# A nanobody against dihydrodiol dehydrogenase

The starting design is a nanobody that lays all three of its CDR loops against the strands and adjoining loops of dihydrodiol dehydrogenase from Actinomycetes, possibly just one domain of the enzyme. All structures and outcomes here come from computation, not from measurement.

Target: MTIIHNEGQDPIIQIANEFTVIQVSYTSTGQRERLLVSSPRLGFQTLLDPLQLESLTWQPPEMYSKLLDTPYGPGTELNARPLSALLGKD

Starting binder: QVQLQESGGGLVQAGGSLRVSCAASGRDTDDYAFAWFRQAPGKEREFLAAMLVNGTAEYGDSVRGRFTISRDYAKNSVDLQLDGLRPEDTAVYYCAAGEAGRFNGKRGTNGYWGQGTQVTVSS

Structure prediction before any mutation:
Amino acid sequence: MTIIHNEGQDPIIQIANEFTVIQVSYTSTGQRERLLVSSPRLGFQTLLDPLQLESLTWQPPEMYSKLLDTPYGPGTELNARPLSALLGKD
Amino acid sequence: QVQLQESGGGLVQAGGSLRVSCAASGRDTDDYAFAWFRQAPGKEREFLAAMLVNGTAEYGDSVRGRFTISRDYAKNSVDLQLDGLRPEDTAVYYCAAGEAGRFNGKRGTNGYWGQGTQVTVSS
């Protein structure tokens, strides 16, 4: 885990493994607090509000395995293997 | 429903600098990411830089410290400062933008696009 400190910005938490790097940071627009989750490798980013984040706390591990069995995000070419296949967790 | 307008292109001598701007209008862009691309005749569109929703900048390898992306909140614009320009930087420069969760800033997919601004670098 790496915490990136930039002047005038909230800290960025970086988590990585041999396959990818993910960055997570706090953001607020008006009164709306959210996390920005970004993949520098893929060029995607998403905003998750507290209710969306709370929903993750009750997901069974199988839900995440299913997400990883699809090709990378919308509009990604189909030659990429799902991450679960790379990790041997089919 | 977001409209993007690029401006600031022109003719400049090699070694010079130029600033291109992308003004956004039509709706609130609070949750939008922005990106700059360029395309020269006969070449594929090339990613230059992205401005993430949180103000983080990302850069393509080809512009290695020569280009700087920034956000001007007063003008609701995203600018790209082009320094150390070379004749091979001659292209139409495009701004793209879209909502977090849909838009891919490195590929420009699922985004709104401007019409482009021409940058020409003479030797």

Numbering is sequential along each chain and follows no antibody scheme. In CDR1, binder D30 rests against target T29, while D31 forms a salt bridge with target R34 and touches L47. In CDR2, L52 and V53 meet target Q45, V53 and N54 cover target L36, and N54 and G55 hydrogen-bond to target S25 and Q9, respectively.

In CDR3, binder G101 and G105 pair backbone to backbone with target Q45 and G43. Binder A100 lies against target Q45 and L47, and binder N104 and K106 hydrogen-bond to the target backbone at L42 and P40. Each design below modifies the working design, meaning the best so far.

## The strand edge and the sheet face

Under G105V, the predicted affinity of the binder moves upward. Valine keeps the backbone hydrogen bond with target G43 and adds packing against that residue, while binder T56 gains a hydrogen bond to target Q9. A β-branched side chain favors an extended backbone, so it may also steady the pairing. G105V enters the working design.

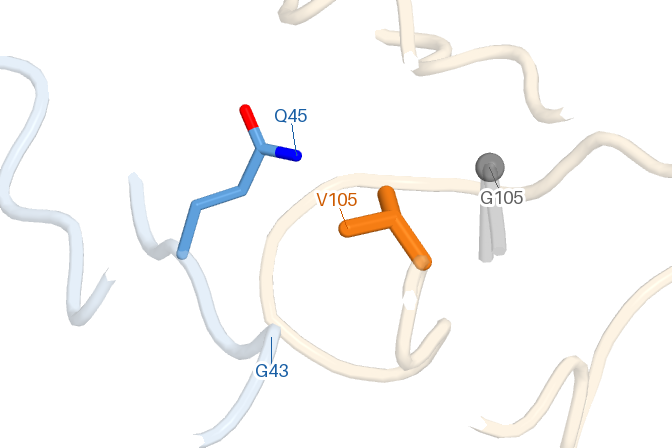
G105V beside target G43 and Q45, with the old side chain in gray, the new one in orange and target residues in blue. Throughout, dashed lines are the polar contacts of just the one model drawn; the text counts only contacts that most of the models share.

It is through E58K and Y112K that the binder is next modified, and its computed affinity falls. Binder E58 lies against target P40, whereas the lysine hydrogen-bonds to target Q23. The pose shifts, and binder N54 and T56 lose their bonds to target Q9. Position 112 has no lasting target contact in either form, which casts suspicion on E58K without isolating it. Neither mutation is kept.

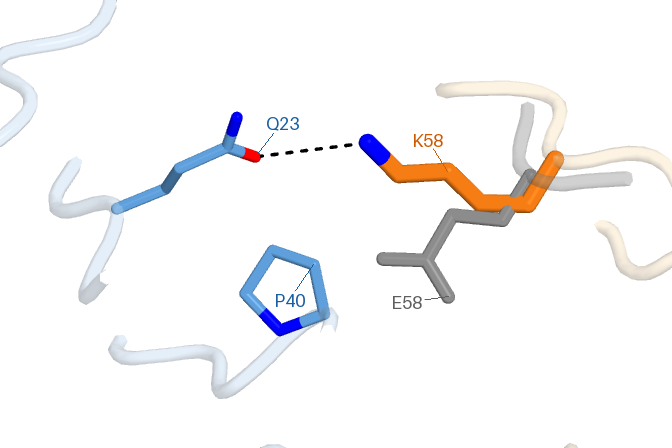
E58K with target Q23 and P40.

N54L, G55A and T109Q in the binder: a design predicted to bind far more poorly than the working design. Leucine touches target T27 but gives up the asparagine's hydrogen bonds to Q9 and S25. Binder positions 55 and 56 also release target Q9, and V53 loses its backbone bond to target Q45 as the pose moves. Position 109 has little contact to lose, so the broken CDR2 network is the likelier cause. All three are discarded.

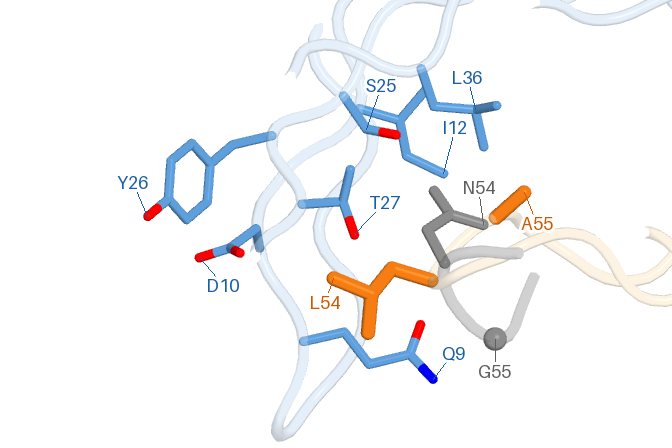
N54L and G55A among target Q9, S25, T27 and L36.

When N54D is introduced into the working design, modelled binding is left essentially unchanged. Aspartate has nearly the shape of asparagine and can likewise accept a hydrogen bond. It preserves the bonds to target Q9 and S25 and the contact with L36. The working design stays as it is.

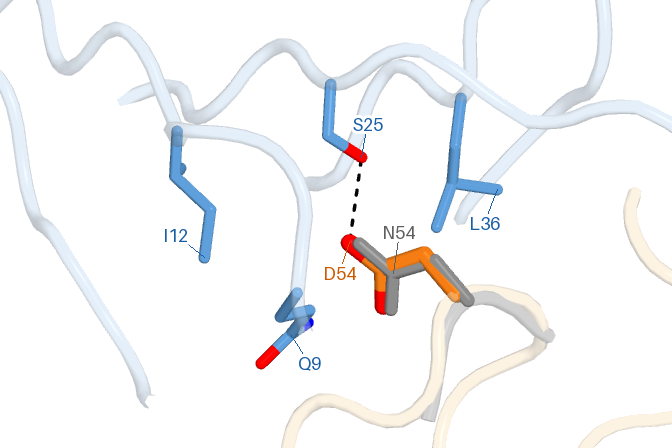
N54D with target Q9, I12, S25 and L36.

If A33H, G101V and R102A are made, the binder is expected to bind far worse. No reliable pose emerges, so only the old contacts offer clues. Binder A33 grazes target Q45, G101 pairs with the Q45 backbone, and R102 has no steady partner. Larger side chains may crowd the approach to Q45, but the effects cannot be separated. The design is dropped.

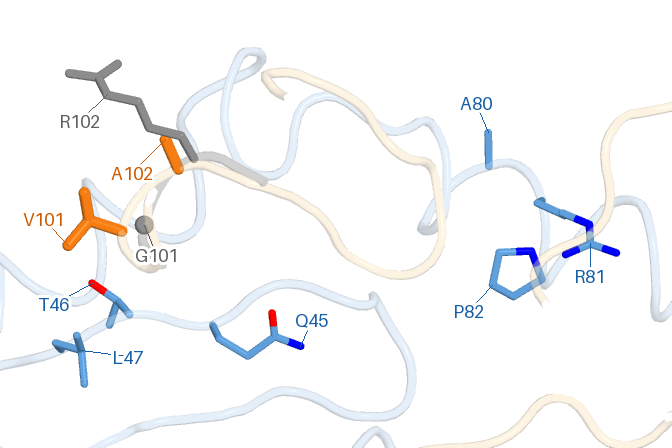
G101V and R102A near target Q45, T46, L47 and R81.

## The sheet face and the outer rim

Versus the working design, T109S is predicted to bind about equally well. The threonine only brushes target N79, and the smaller serine holds no persistent contact. The missing methyl group seems to matter little at this rim position, and the mutation is not adopted.

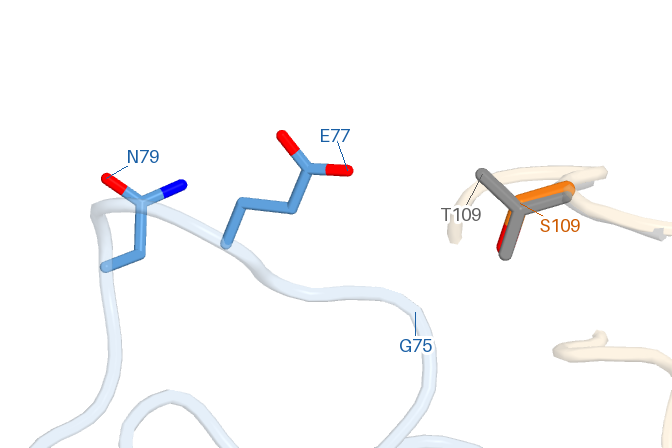
T109S near target G75, E77 and N79.

Under N54K and T109G, computed affinity moves sharply downward. The lysine forms a salt bridge with target D10 and a hydrogen bond to the Y26 backbone, but the bonds to Q9 and S25 disappear. The pose shifts, and binder T56 also lets go of target Q9. Binder G109 merely skims target L78. The new salt bridge apparently fails to repay these losses, though the glycine's flexibility may contribute too. Both mutations are set aside.

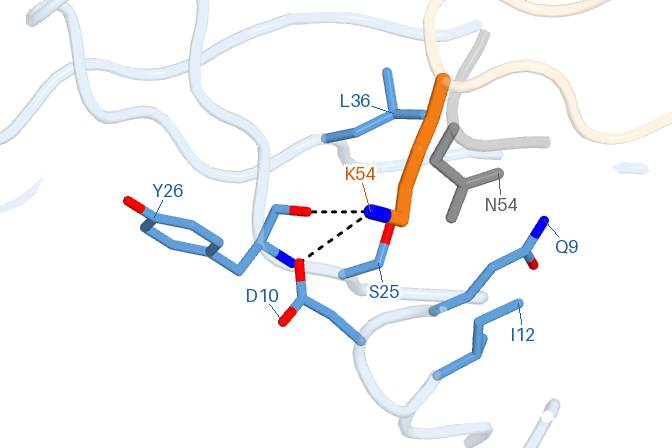
N54K with target Q9, D10, S25 and Y26.

With A33G, N54D and T109E together, predicted affinity rises. Binder D54 retains its hydrogen bonds and now fits against target S25 as well as L36. Binder G33 stays in faint contact with target Q45, and E109 has no steady partner. Since N54D alone makes little difference, the gain seems to need at least one of the other mutations, but the contacts do not explain it. All three join the working design.

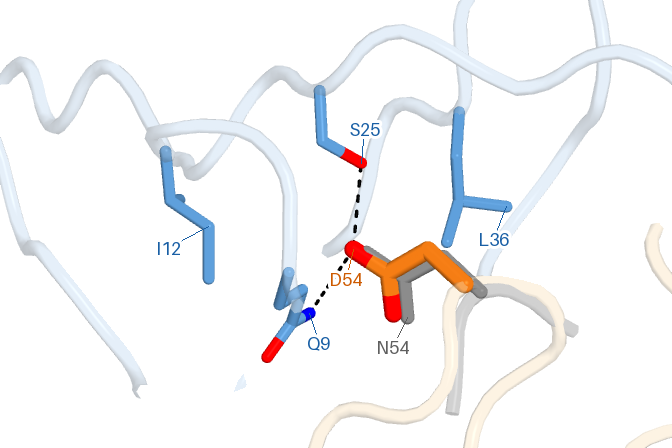
N54D, as part of the triple mutation, beside target Q9, S25 and L36.

## Around the P40 loop and across the sheet

N104W in the binder: a far poorer binder than the working design, by prediction. The asparagine hydrogen-bonds to the backbone of target L42 and nestles against G43 and F44. With tryptophan, the binder cannot be placed with confidence. This single mutation suggests that the site suits a compact polar group and cannot house an indole ring. N104 stays.

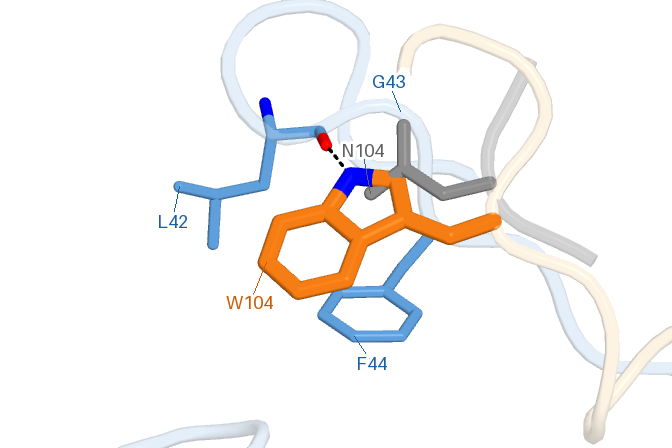
N104W against target L42, G43 and F44.

When D31G and T56V are introduced, modelled binding is greatly weakened. Glycine removes the salt bridge to target R34 and most of the contact with L47. Valine, similar in shape to threonine, still touches target I12 but has no hydroxyl to bond with Q9. Binder D54 also loses its bond to Q9, although D30 gains one to target T29. Each mutation removes a polar link, so either could be responsible, and neither is retained.

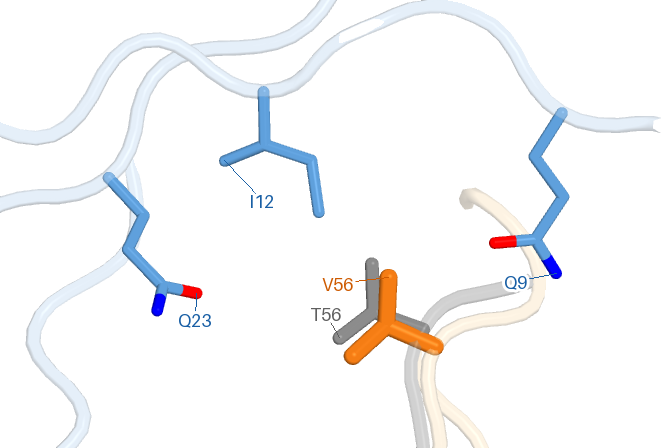
T56V with target Q9, I12 and Q23.

If K106Y is made, the binder is expected to bind about as well as before. Tyrosine keeps the hydrogen bond to the target P40 backbone, spreads across P40, L42, G43 and R81, and hydrogen-bonds to R81. However, binder R64 now lies near target R81, and repulsion between their positive charges may offset the added contact. The working design is unchanged.

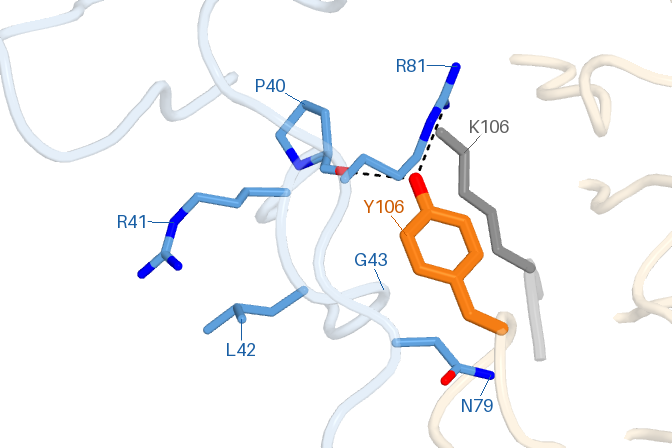
K106Y beside target P40, L42, G43 and R81.

Versus the working design, the combination of L52F, G101F and K106N is computed to bind far worse. Binder F52 reaches beyond target Q45 to S38 and P40, F101 keeps its backbone pairing, and N106 bonds to the target backbone at P40 and R41. Binder E58 and Y59 engage target R81, but R64 also approaches it, and V53 leaves target L47. These mostly added contacts do not explain so large a loss, though strain from the two bulky rings is possible. The design is rejected.

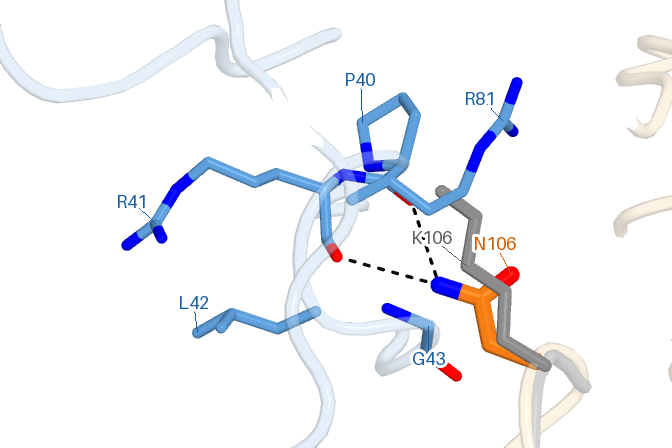
K106N near target P40, R41 and R81, with the old binder laid onto the new pose.

Under E58L and K106Y, predicted affinity moves upward. The tyrosine again covers the target P40 loop and bonds to R81, while leucine touches P40 more lightly than glutamate does. Target R81 gains a hydrogen bond to the binder Y59 backbone and a salt bridge with D61, and binder V53 settles against target Q45. Because K106Y alone is neutral, E58L makes the difference in this pairing, perhaps by letting R81 find new partners. Its effect without the tyrosine is untested. Both are carried forward.

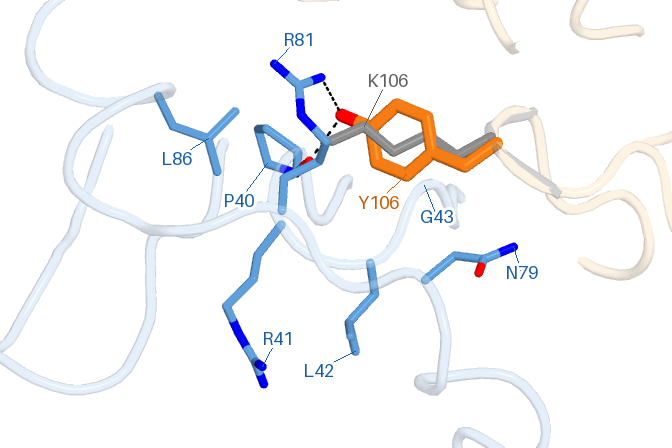
K106Y with target P40, L42, G43 and R81, the old binder superimposed on the new pose.

## The CDR loops and the target's C-terminal stretch

It is through L52I, R102P and Y106G that the binder is now modified, and its expected affinity falls steeply. No dependable pose is found. In the working design, L52 contacts target Q45, R102 brushes target F44, and Y106 lies between the P40 loop and R81. Losing the ring, constraining CDR3 with proline or branching differently at position 52 could each do harm. None is kept.

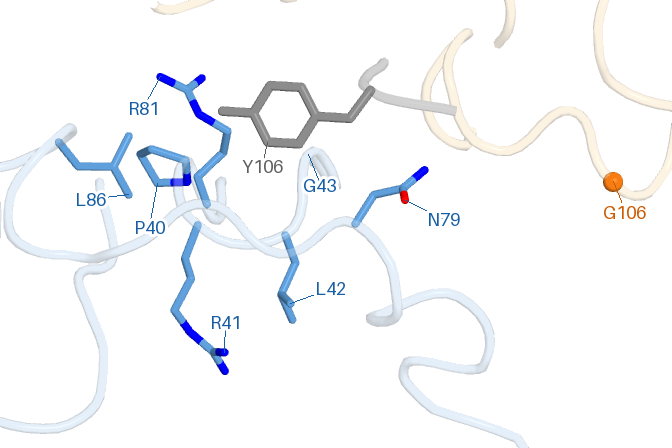
Y106G near target P40, L42 and R81, with the variant laid onto the earlier design's pose.

E109L in the binder: predicted to be on par with the working design. Glutamate grazes target T76, and leucine grazes target E77. Exchanging a charged side chain for a hydrophobic one has little effect, probably because neither engages the target closely. E109 remains.

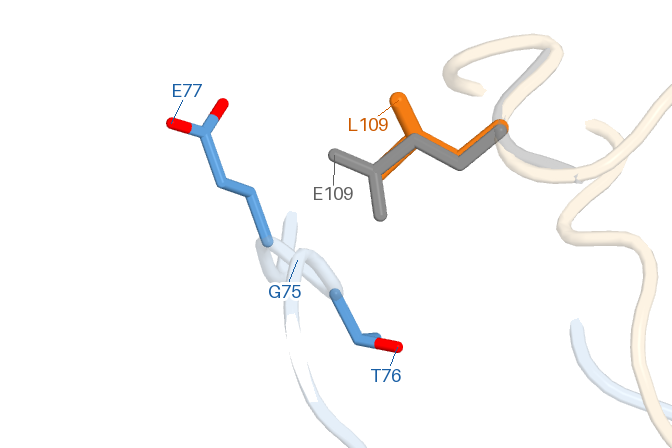
E109L beside target G75, T76 and E77.

When D30E, G33H and Y106H are introduced, computed binding is severely weakened, and the binder's placement becomes uncertain. The mutations lengthen the side chain at target T29, add bulk near Q45 and shrink the ring at the P40 loop. Both designs with histidine at binder position 33 lack a reliable pose, which hints at crowding, although neither isolates it. The working design is retained.

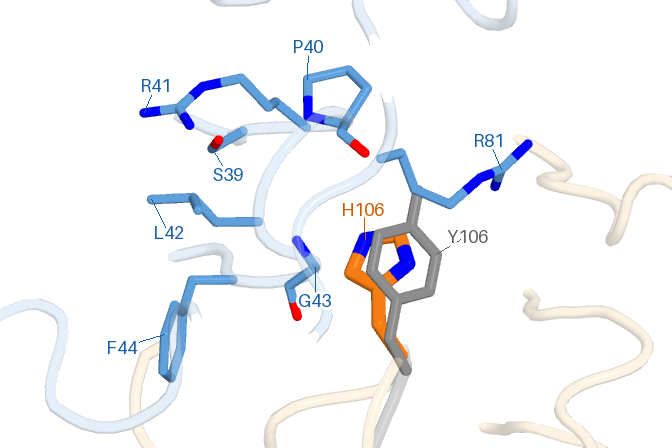
Y106H near target P40, L42, G43 and R81, with the variant superimposed on the earlier design's pose.

## The whole interface

The best design carries A33G, N54D, E58L, G105V, K106Y and T109E. It is predicted to bind far better than the starting design, through a confidently modelled interface.

Final binder: QVQLQESGGGLVQAGGSLRVSCAASGRDTDDYGFAWFRQAPGKEREFLAAMLVDGTALYGDSVRGRFTISRDYAKNSVDLQLDGLRPEDTAVYYCAAGEAGRFNVYRGENGYWGQGTQVTVSS

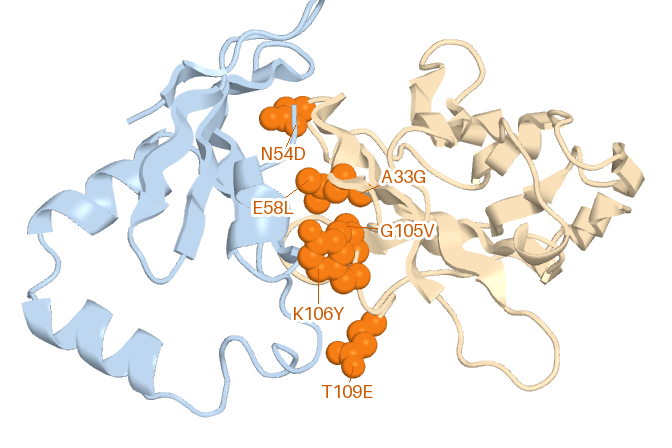
The final complex, with the target in pale blue, the binder in pale orange and side chains that differ from the start as orange spheres.

The predictions favor a binder whose CDR3 pairs with the backbone of target Q45 and G43, using glycine at 101 and valine at 105, with a compact asparagine at 104. Tyrosine at 106 covers the target P40 loop and is favored alongside leucine at 58, when binder Y59 and D61 also engage target R81. On the sheet face, the favored designs keep acidic D31 opposite target R34 and aliphatic L52 and V53 over target Q45, L36 and L47. They also keep asparagine or aspartate at 54 and a hydroxyl at 56 for the bonds to target S25 and Q9.

Binder position 109 tolerates varied chemistry. The predictions argue against tryptophan at 104 and, less directly because the mutations come in groups, against bulk at 33 or 101, leucine or lysine at 54, lysine at 58, and stripping away the polar groups at 31 and 56. New contacts alone do not ensure a predicted gain, and the designs that improve all keep the main hydrogen bonds to the target in place.